# Residue replacements in a nanobody against a Moritella OmpR/PhoB-type protein

The target was an OmpR/PhoB-type domain-containing protein from Moritella.

Target sequence: MQLGNDTLERKSLLEEFVVEIDGKIISSKTKVVLDAETGLMLTIISRPQRNIINVLYNNAGIIFSKKDIKEIGWPGRVVSNSSVVVAISEIRSVIGNNRIITISGEGYLFNSLL

Starting nanobody, numbered sequentially along the chain: QLQLVESGGGLVQPGGSLRLSCEASGFILSIQVIGWYRQAPGKQRELVAYIFSKSRIDYADSVKGRFTISRDNAKNTVYLQMNSLRPEDTAIYYCAKVGPNFRSGGPGYWGKGTPVTVSS

A model of the two together, with the target as the first chain:
Amino acid sequence: MQLGNDTLERKSLLEEFVVEIDGKIISSKTKVVLDAETGLMLTIISRPQRNIINVLYNNAGIIFSKKDIKEIGWPGRVVSNSSVVVAISEIRSVIGNNRIITISGEGYLFNSLL
Amino acid sequence: QLQLVESGGGLVQPGGSLRLSCEASGFILSIQVIGWYRQAPGKQRELVAYIFSKSRIDYADSVKGRFTISRDNAKNTVYLQMNSLRPEDTAIYYCAKVGPNFRSGGPGYWGKGTPVTVSS
Repeated sequence: MQLGNDTLERKSLLEEFVVEIDGKIISSKTKVVLDAETGLMLTIISRPQRNIINVLYNNAGIIFSKKDIKEIGWPGRVVSNSSVVVAISEIRSVIGNNRIITISGEGYLFNSLL
Repeated sequence: QLQLVESGGGLVQPGGSLRLSCEASGFILSIQVIGWYRQAPGKQRELVAYIFSKSRIDYADSVKGRFTISRDNAKNTVYLQMNSLRPEDTAIYYCAKVGPNFRSGGPGYWGKGTPVTVSS
């Protein structure tokens, strides 16, 4: 299956992603999180949140510090630790508390074992 | 399918330098934690270095100050620059997508490796 329209300039396939977590589809192409079974919209998610989910998911079990999360979500920008905490909270509201684990004093990881 | 292909190994004199390359196909290295490992004859495989970003890089104590790991996202390639090579650096060097137990490695996405021999 082709990934989108070949007749217009679009982002490189190297920057595109689609992930499925617990029946929820998260994509680089849209802010909309979809139900994998029904195709209906579940919620809206920001670009920082989508990028953080994508990186953590693809490196499940590896701890990412707040500094790491800042670089993932807001590359080239200065943001606070509280921006990270808020973003993680919002991600948890989308994919579940059991999927993003806080390792006290170290950072966050994606739990693939449920 | 996912592949990692190592290159750049060879025979070099003590004190010499080599640059190893790890090129990926089937995935994008810029979002992965990538490690270089080595295995000398009769020894267990050991982690040499890993990279996620410029701010998240680490090295085995035995290679700190001599080896530098880097990534070129445009080429989807990770490098290991090895300077001041010693006979004890002789090993087969492997590139890998690391998992939670990355110190021990796993059967994940490993190539056949690239041999490095440091001998006078």

All structures and changes in binding described here were predicted by computation, and none was measured.

## Phenylalanine 52 to lysine

In the starting design, which served as the initial reference, Phe52 in the binder's CDR2 loop lay against target Val55, Phe64 and Ile72. Its replacement with lysine was disfavored by the calculation. The mutant could not be placed reliably on the target, probably because a charged amine is costly to bury among nonpolar side chains.

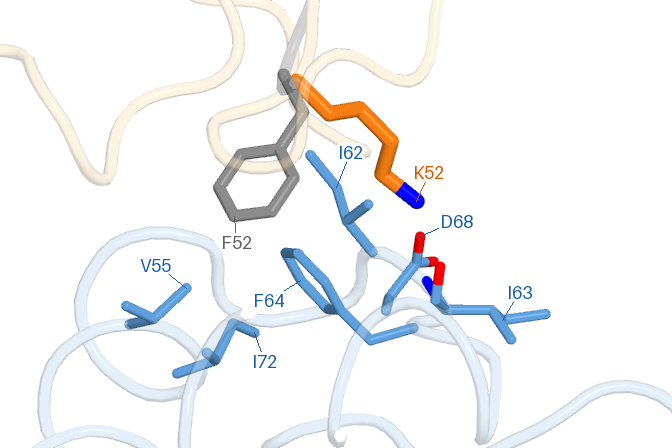
Binder phenylalanine 52 (gray) to lysine (orange), overlaid on the reference pose, with target residues including Val55, Phe64 and Ile72 in blue. Only one of the repeated predictions is pictured each time, with dashes for its possible hydrogen bonds; the text counts only contacts that most of the models share.

## Phenylalanine 52 to methionine and arginine 56 to alanine

This mutant replaced the same ring together with binder Arg56, which formed a salt bridge with target Asp68 and a hydrogen bond to the backbone of target Ile63. The pair was predicted to destabilize the complex. No dependable binding geometry emerged, and the loss could have come from either replacement or both.

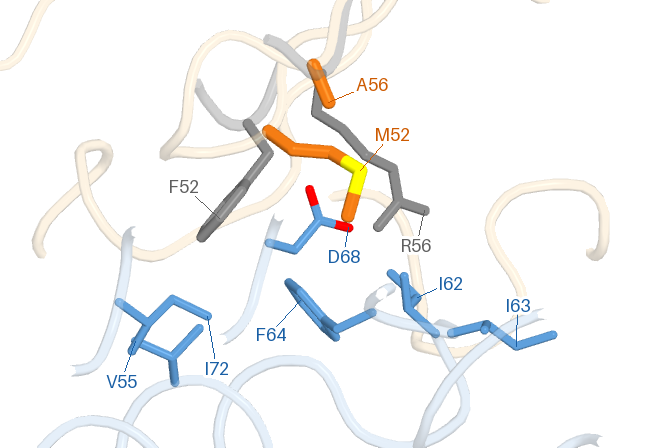
Phenylalanine 52 to methionine and arginine 56 to alanine, overlaid on the reference pose near target Val55, Ile63, Phe64 and Asp68.

## Phenylalanine 52 to leucine

Leucine offered a smaller nonpolar side chain where binder Phe52 met target Val55, Phe64 and Ile72. The result was a predicted loss. Although the new contacts were uncertain, the outcome suggested that hydrophobicity alone was insufficient and that this patch suited the size and flat face of a phenyl ring.

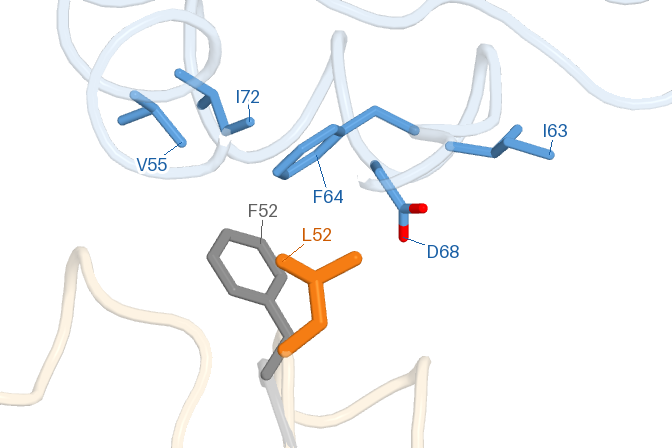
Phenylalanine 52 to leucine beside target Val55, Phe64 and Ile72.

## Valine 33 to alanine

Binder Val33, in CDR1, touched target Ile62 and made a backbone hydrogen bond to target Asn59. The calculation disfavored shortening it to alanine and left the mutant's position unresolved. Alanine retains the same backbone groups, so the missing nonpolar bulk was the likelier cause.

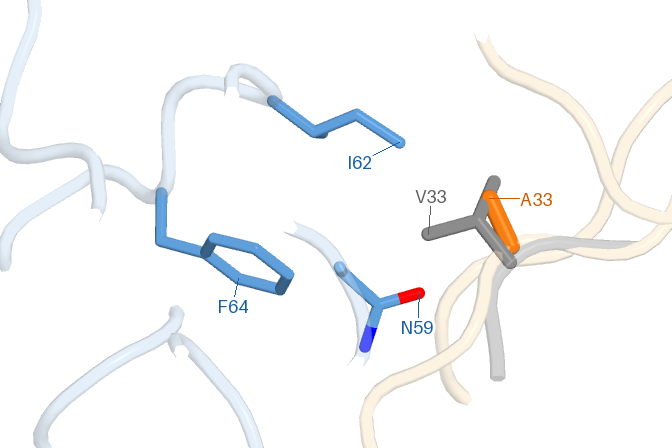
Valine 33 to alanine, overlaid on the reference pose near target Asn59, Ile62 and Phe64.

## Isoleucine 28 to leucine and isoleucine 31 to glutamine

Binder Ile28 rested on target Leu14, while binder Ile31 contacted target Val55 and Asn58 and formed a backbone hydrogen bond to Asn59. Replacing both was predicted to destabilize the complex, and the new contacts could not be assigned. A polar amide may have suited Val55 poorly, but its effect was inseparable from the altered branching at position 28.

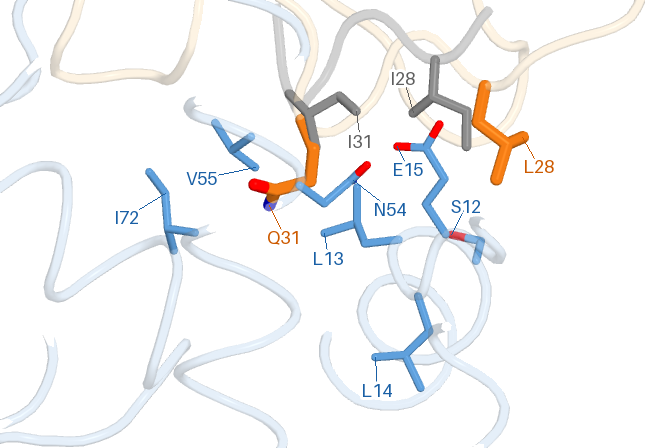
Isoleucine 28 to leucine and isoleucine 31 to glutamine, with target Leu13, Leu14, Asn54 and Val55.

## Valine 33 to methionine

Methionine lengthened the side chain at binder position 33, where valine contacted target Asn59 and Ile62. Predicted binding was essentially unchanged, and the reference kept valine. Met33 preserved both the backbone hydrogen bond and the Ile62 contact, suggesting that a flexible nonpolar chain could fit without adding anything useful.

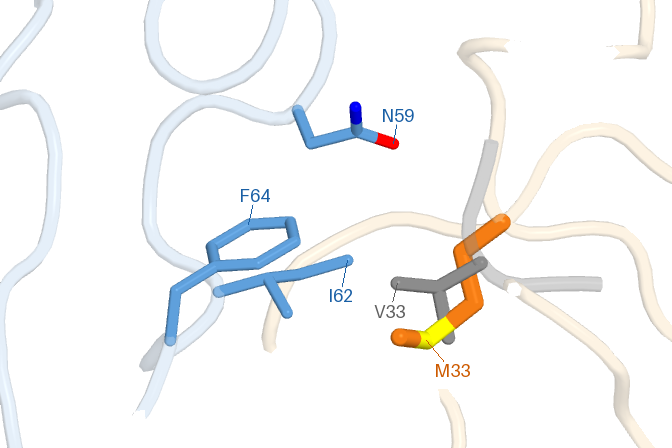
Valine 33 to methionine among target Asn59, Ile62 and Phe64.

## Lysine 97 to isoleucine and glycine 99 to arginine

In the binder's CDR3, Lys97 donated a hydrogen bond to the backbone of target Asn58, and Gly99 only grazed target Ile62. The double replacement gave a predicted loss, with no trustworthy arrangement of the complex. Isoleucine's side chain cannot donate that bond, and arginine may have crowded the loop, but neither effect was tested alone.

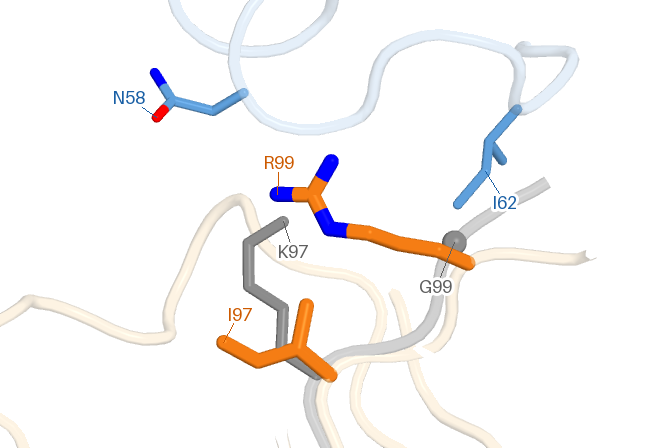
Lysine 97 to isoleucine and glycine 99 to arginine, overlaid on the reference pose near target Asn58 and Ile62.

## Valine 33 to histidine

Histidine introduced a polar ring in place of binder Val33, next to target Asn59 and Ile62. This mutant was disfavored by the calculation, so the starting design remained the reference. Its contacts were undetermined. Since methionine had been tolerated, the ring's rigidity or polarity seemed a better explanation than size alone.

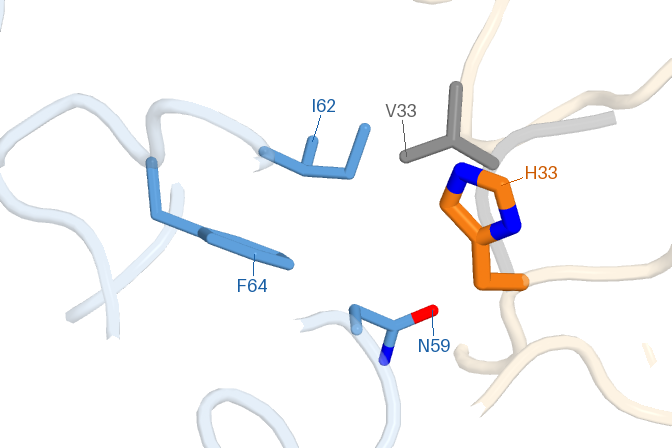
Valine 33 to histidine beside target Asn59, Ile62 and Phe64.

## Glutamine 32 to leucine and arginine 56 to histidine

Binder Gln32 made only marginal contact with target Asn58 and Asn59, whereas binder Arg56 engaged target Asp68 and the Ile63 backbone. Together the replacements produced a large predicted gain, and this mutant became the reference.

Leu32 now lay against target Asn58. His56 formed a hydrogen bond to Asp68 but lacked the salt bridge and the bond to Ile63. Closer packing at position 32 was a plausible source of the gain, although this mutant alone could not separate the two replacements.

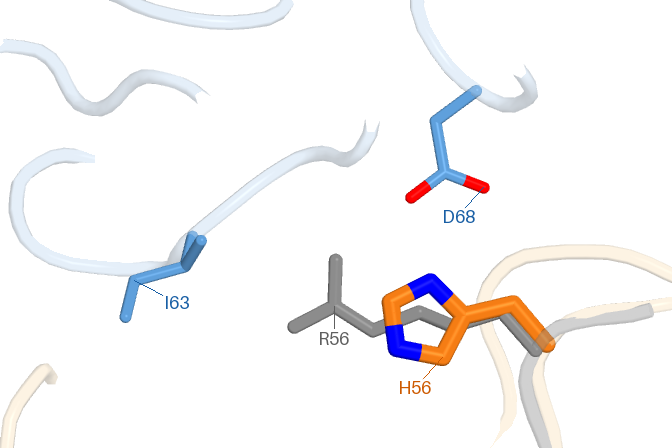
Arginine 56 to histidine near target Ile63 and Asp68, with the earlier binder overlaid on the new pose.

## Isoleucine 31 to histidine

In the new reference, binder Ile31 touched target Val55 and retained its backbone hydrogen bond to target Asn59. Histidine here was predicted to destabilize the complex.

His31 kept the backbone bond but lost the Val55 contact. The binder also shifted, separating its Val33 from target Phe64 and breaking a hydrogen bond between its Ser55 and target Glu71. An aliphatic side chain at position 31 therefore appeared to help seat the wider interface, consistent with the earlier mutant containing Gln31.

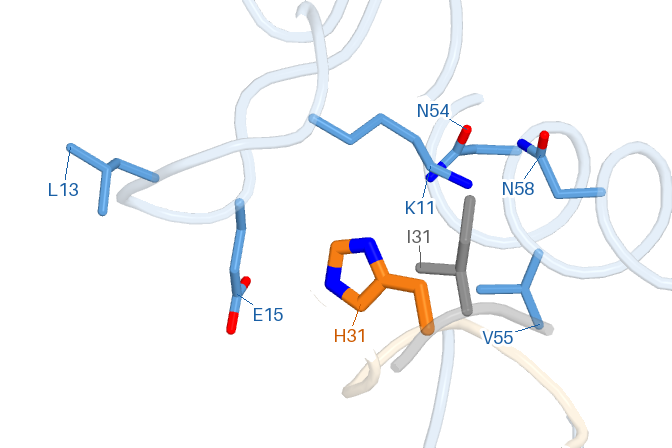
Isoleucine 31 to histidine, with target Leu13, Asn54, Val55 and Asn58.

## Phenylalanine 52 to tryptophan

Tryptophan enlarged the binder's ring facing target Val55, Phe64 and Ile72. The calculation strongly disfavored it.

Trp52 retained those partners and also reached target Asp68 and Glu71. However, the binder moved, and again its Val33 lost target Phe64 and its Ser55 lost target Glu71. The larger ring probably gained local contact at the expense of the overall fit. Taken with the lysine and leucine results, this pointed to a site closely matched to phenylalanine.

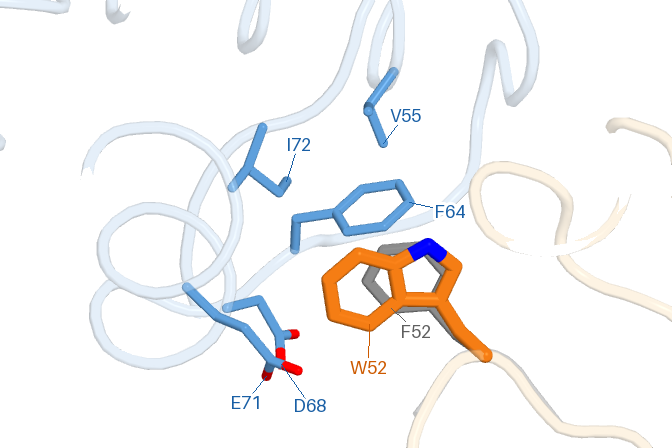
Phenylalanine 52 to tryptophan near target Val55, Phe64, Asp68, Glu71 and Ile72, with the earlier binder overlaid on the new pose.

## Histidine 56 to arginine

Binder His56, hydrogen-bonded to target Asp68, was returned to arginine while Leu32 was retained. The replacement was predicted to stabilize the complex and was carried into the reference.

Arg56 recovered the Asp68 salt bridge and the bond to the Ile63 backbone, presumably through its longer reach and positive charge. An accompanying shift brought binder Ile28 back against target Leu14. Because this design differed from the start only by Leu32, the earlier large gain could now be assigned to that leucine, which had outweighed the cost of histidine.

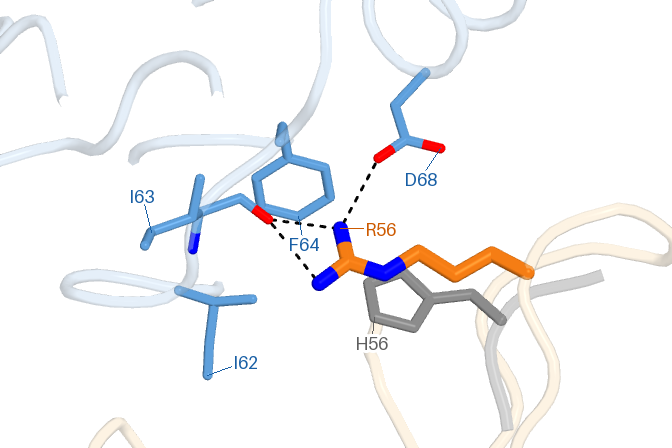
Histidine 56 to arginine, with target Ile62, Ile63, Phe64 and Asp68.

## Valine 33 to tyrosine

Binder Val33 now sat against target Asn59 and Phe64, with its backbone hydrogen bond to Asn59 intact. Replacement with tyrosine caused a large predicted loss, and no credible binding mode was found. As with histidine, a rigid ring with a polar group probably fitted poorly in a space that had accepted flexible methionine.

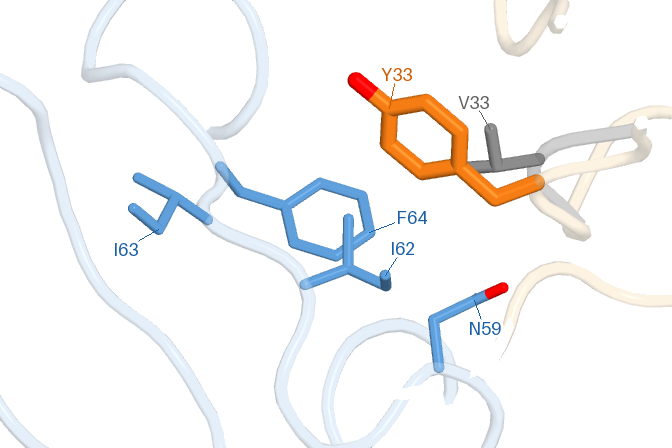
Valine 33 to tyrosine among target Asn59, Ile62, Ile63 and Phe64.

## Phenylalanine 102 to tyrosine

Phe102, in the binder's CDR3, had no persistent contact with the target. Its replacement with tyrosine was favored by the calculation, and the mutant became the reference. Tyr102 settled against target Ile62 as the binder's position adjusted. The added hydroxyl may have changed how the loop sat, although the new contact did not by itself establish a cause.

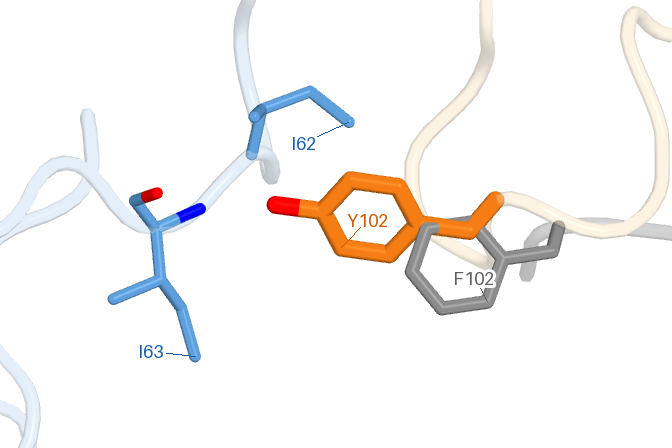
Phenylalanine 102 to tyrosine near target Ile62 and Ile63.

## Leucine 32 to alanine

Binder Leu32, which rested against target Asn58, was trimmed to alanine. This was predicted to destabilize the complex substantially, and the mutant's placement was uncertain. With both small alanine and polar glutamine faring worse than leucine, the position appeared to need nonpolar bulk, even though its partner on the target was a polar residue.

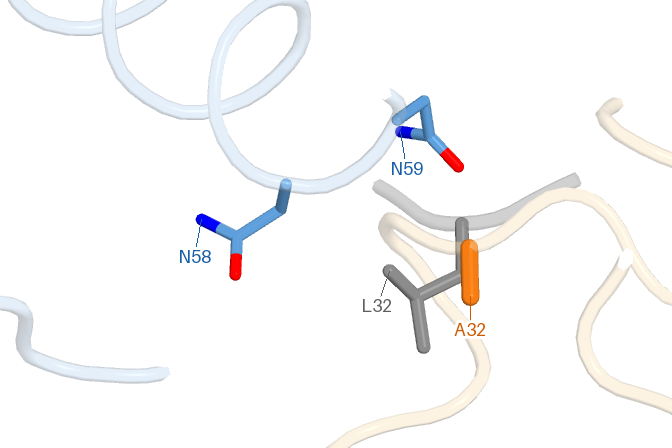
Leucine 32 to alanine beside target Asn58 and Asn59.

## Arginine 56 to valine

Valine put a short, branched side chain where binder Arg56 bonded to target Asp68 and the Ile63 backbone. A large predicted loss followed, without a reliable model of the interface. Valine's side chain can form neither a salt bridge nor a hydrogen bond, so it probably forfeited even the polar link to Asp68 that histidine had preserved.

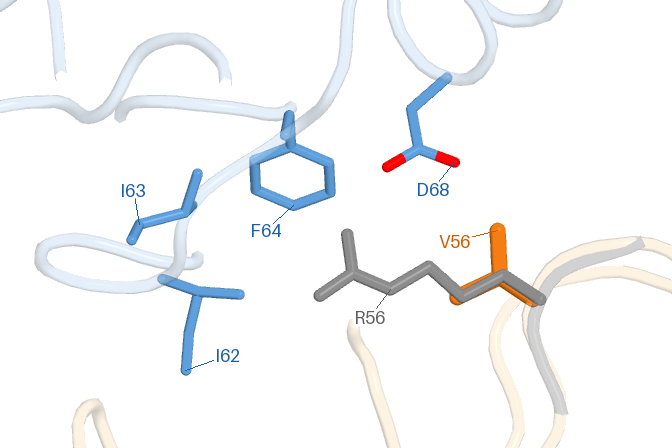
Arginine 56 to valine, overlaid on the reference pose near target Ile63, Phe64 and Asp68.

## Tyrosine 102 to alanine

Alanine removed the ring of binder Tyr102 from its contact with target Ile62. The calculation registered little difference, and tyrosine stayed in the reference. Ala102 made no lasting contact with the target, so packing on Ile62 from this position seemed dispensable. The contacts did not explain why tyrosine surpassed phenylalanine yet only matched alanine.

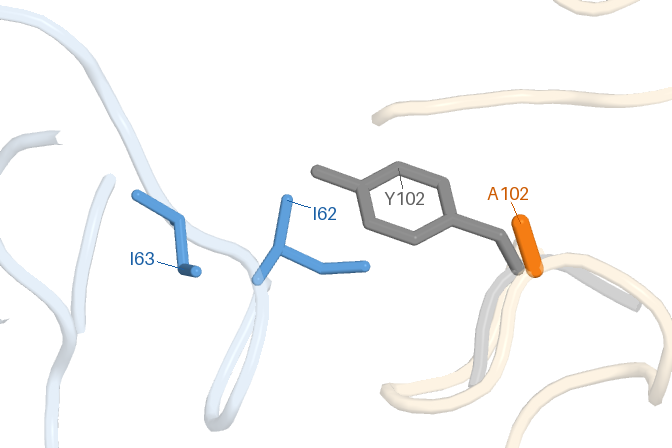
Tyrosine 102 to alanine near target Ile62 and Ile63.

## Final design: glutamine 32 to leucine and phenylalanine 102 to tyrosine

The best design overall carried Leu32 and Tyr102, with the original Arg56 restored. It showed a large predicted gain over the starting nanobody, and its interface was modelled with moderate confidence.

Final sequence: QLQLVESGGGLVQPGGSLRLSCEASGFILSILVIGWYRQAPGKQRELVAYIFSKSRIDYADSVKGRFTISRDNAKNTVYLQMNSLRPEDTAIYYCAKVGPNYRSGGPGYWGKGTPVTVSS

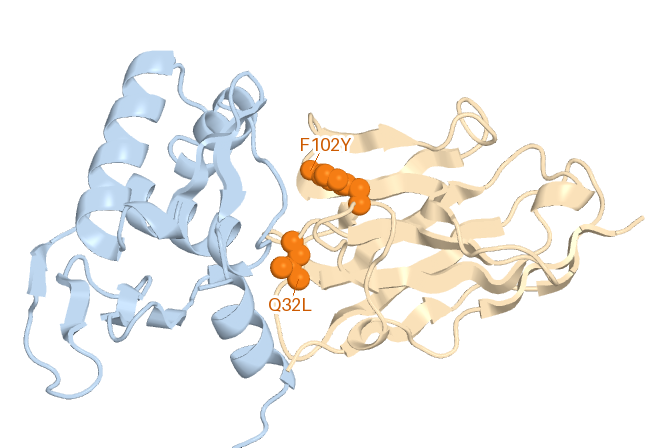
The whole final complex, with the target in pale blue, the binder in pale orange and the replaced side chains, Leu32 and Tyr102, as orange spheres.

In the binder's CDR2, the predictions favored phenylalanine at position 52 against the nonpolar patch of target Val55, Phe64 and Ile72, and arginine at 56 to reach target Asp68 and the Ile63 backbone. In CDR1, they favored a nonpolar stretch of Ile31, Leu32 and Val33 across target Val55, Asn58 and Phe64, with backbone hydrogen bonds to Asn59. Leu32 supplied the largest predicted gain, and methionine was tolerated at 33.

Other modelled contacts were not tested individually. Binder Phe27, Ile28 and Pro100 touched target Asn58, Leu14 and Gly61, respectively. Binder Ser53 and Ser55 formed hydrogen bonds to target Glu71, and binder Lys97 to the target's Asn58 backbone. At binder position 102, tyrosine was preferred to phenylalanine, but alanine served about as well as tyrosine.

The predictions argued against histidine at binder position 31, small or polar side chains at 32, alanine or polar rings at 33, smaller, larger or charged residues at 52, and shorter, uncharged residues at 56. Overall, they favored closely fitted nonpolar side chains beside an arginine salt bridge over added bulk that displaced neighboring contacts.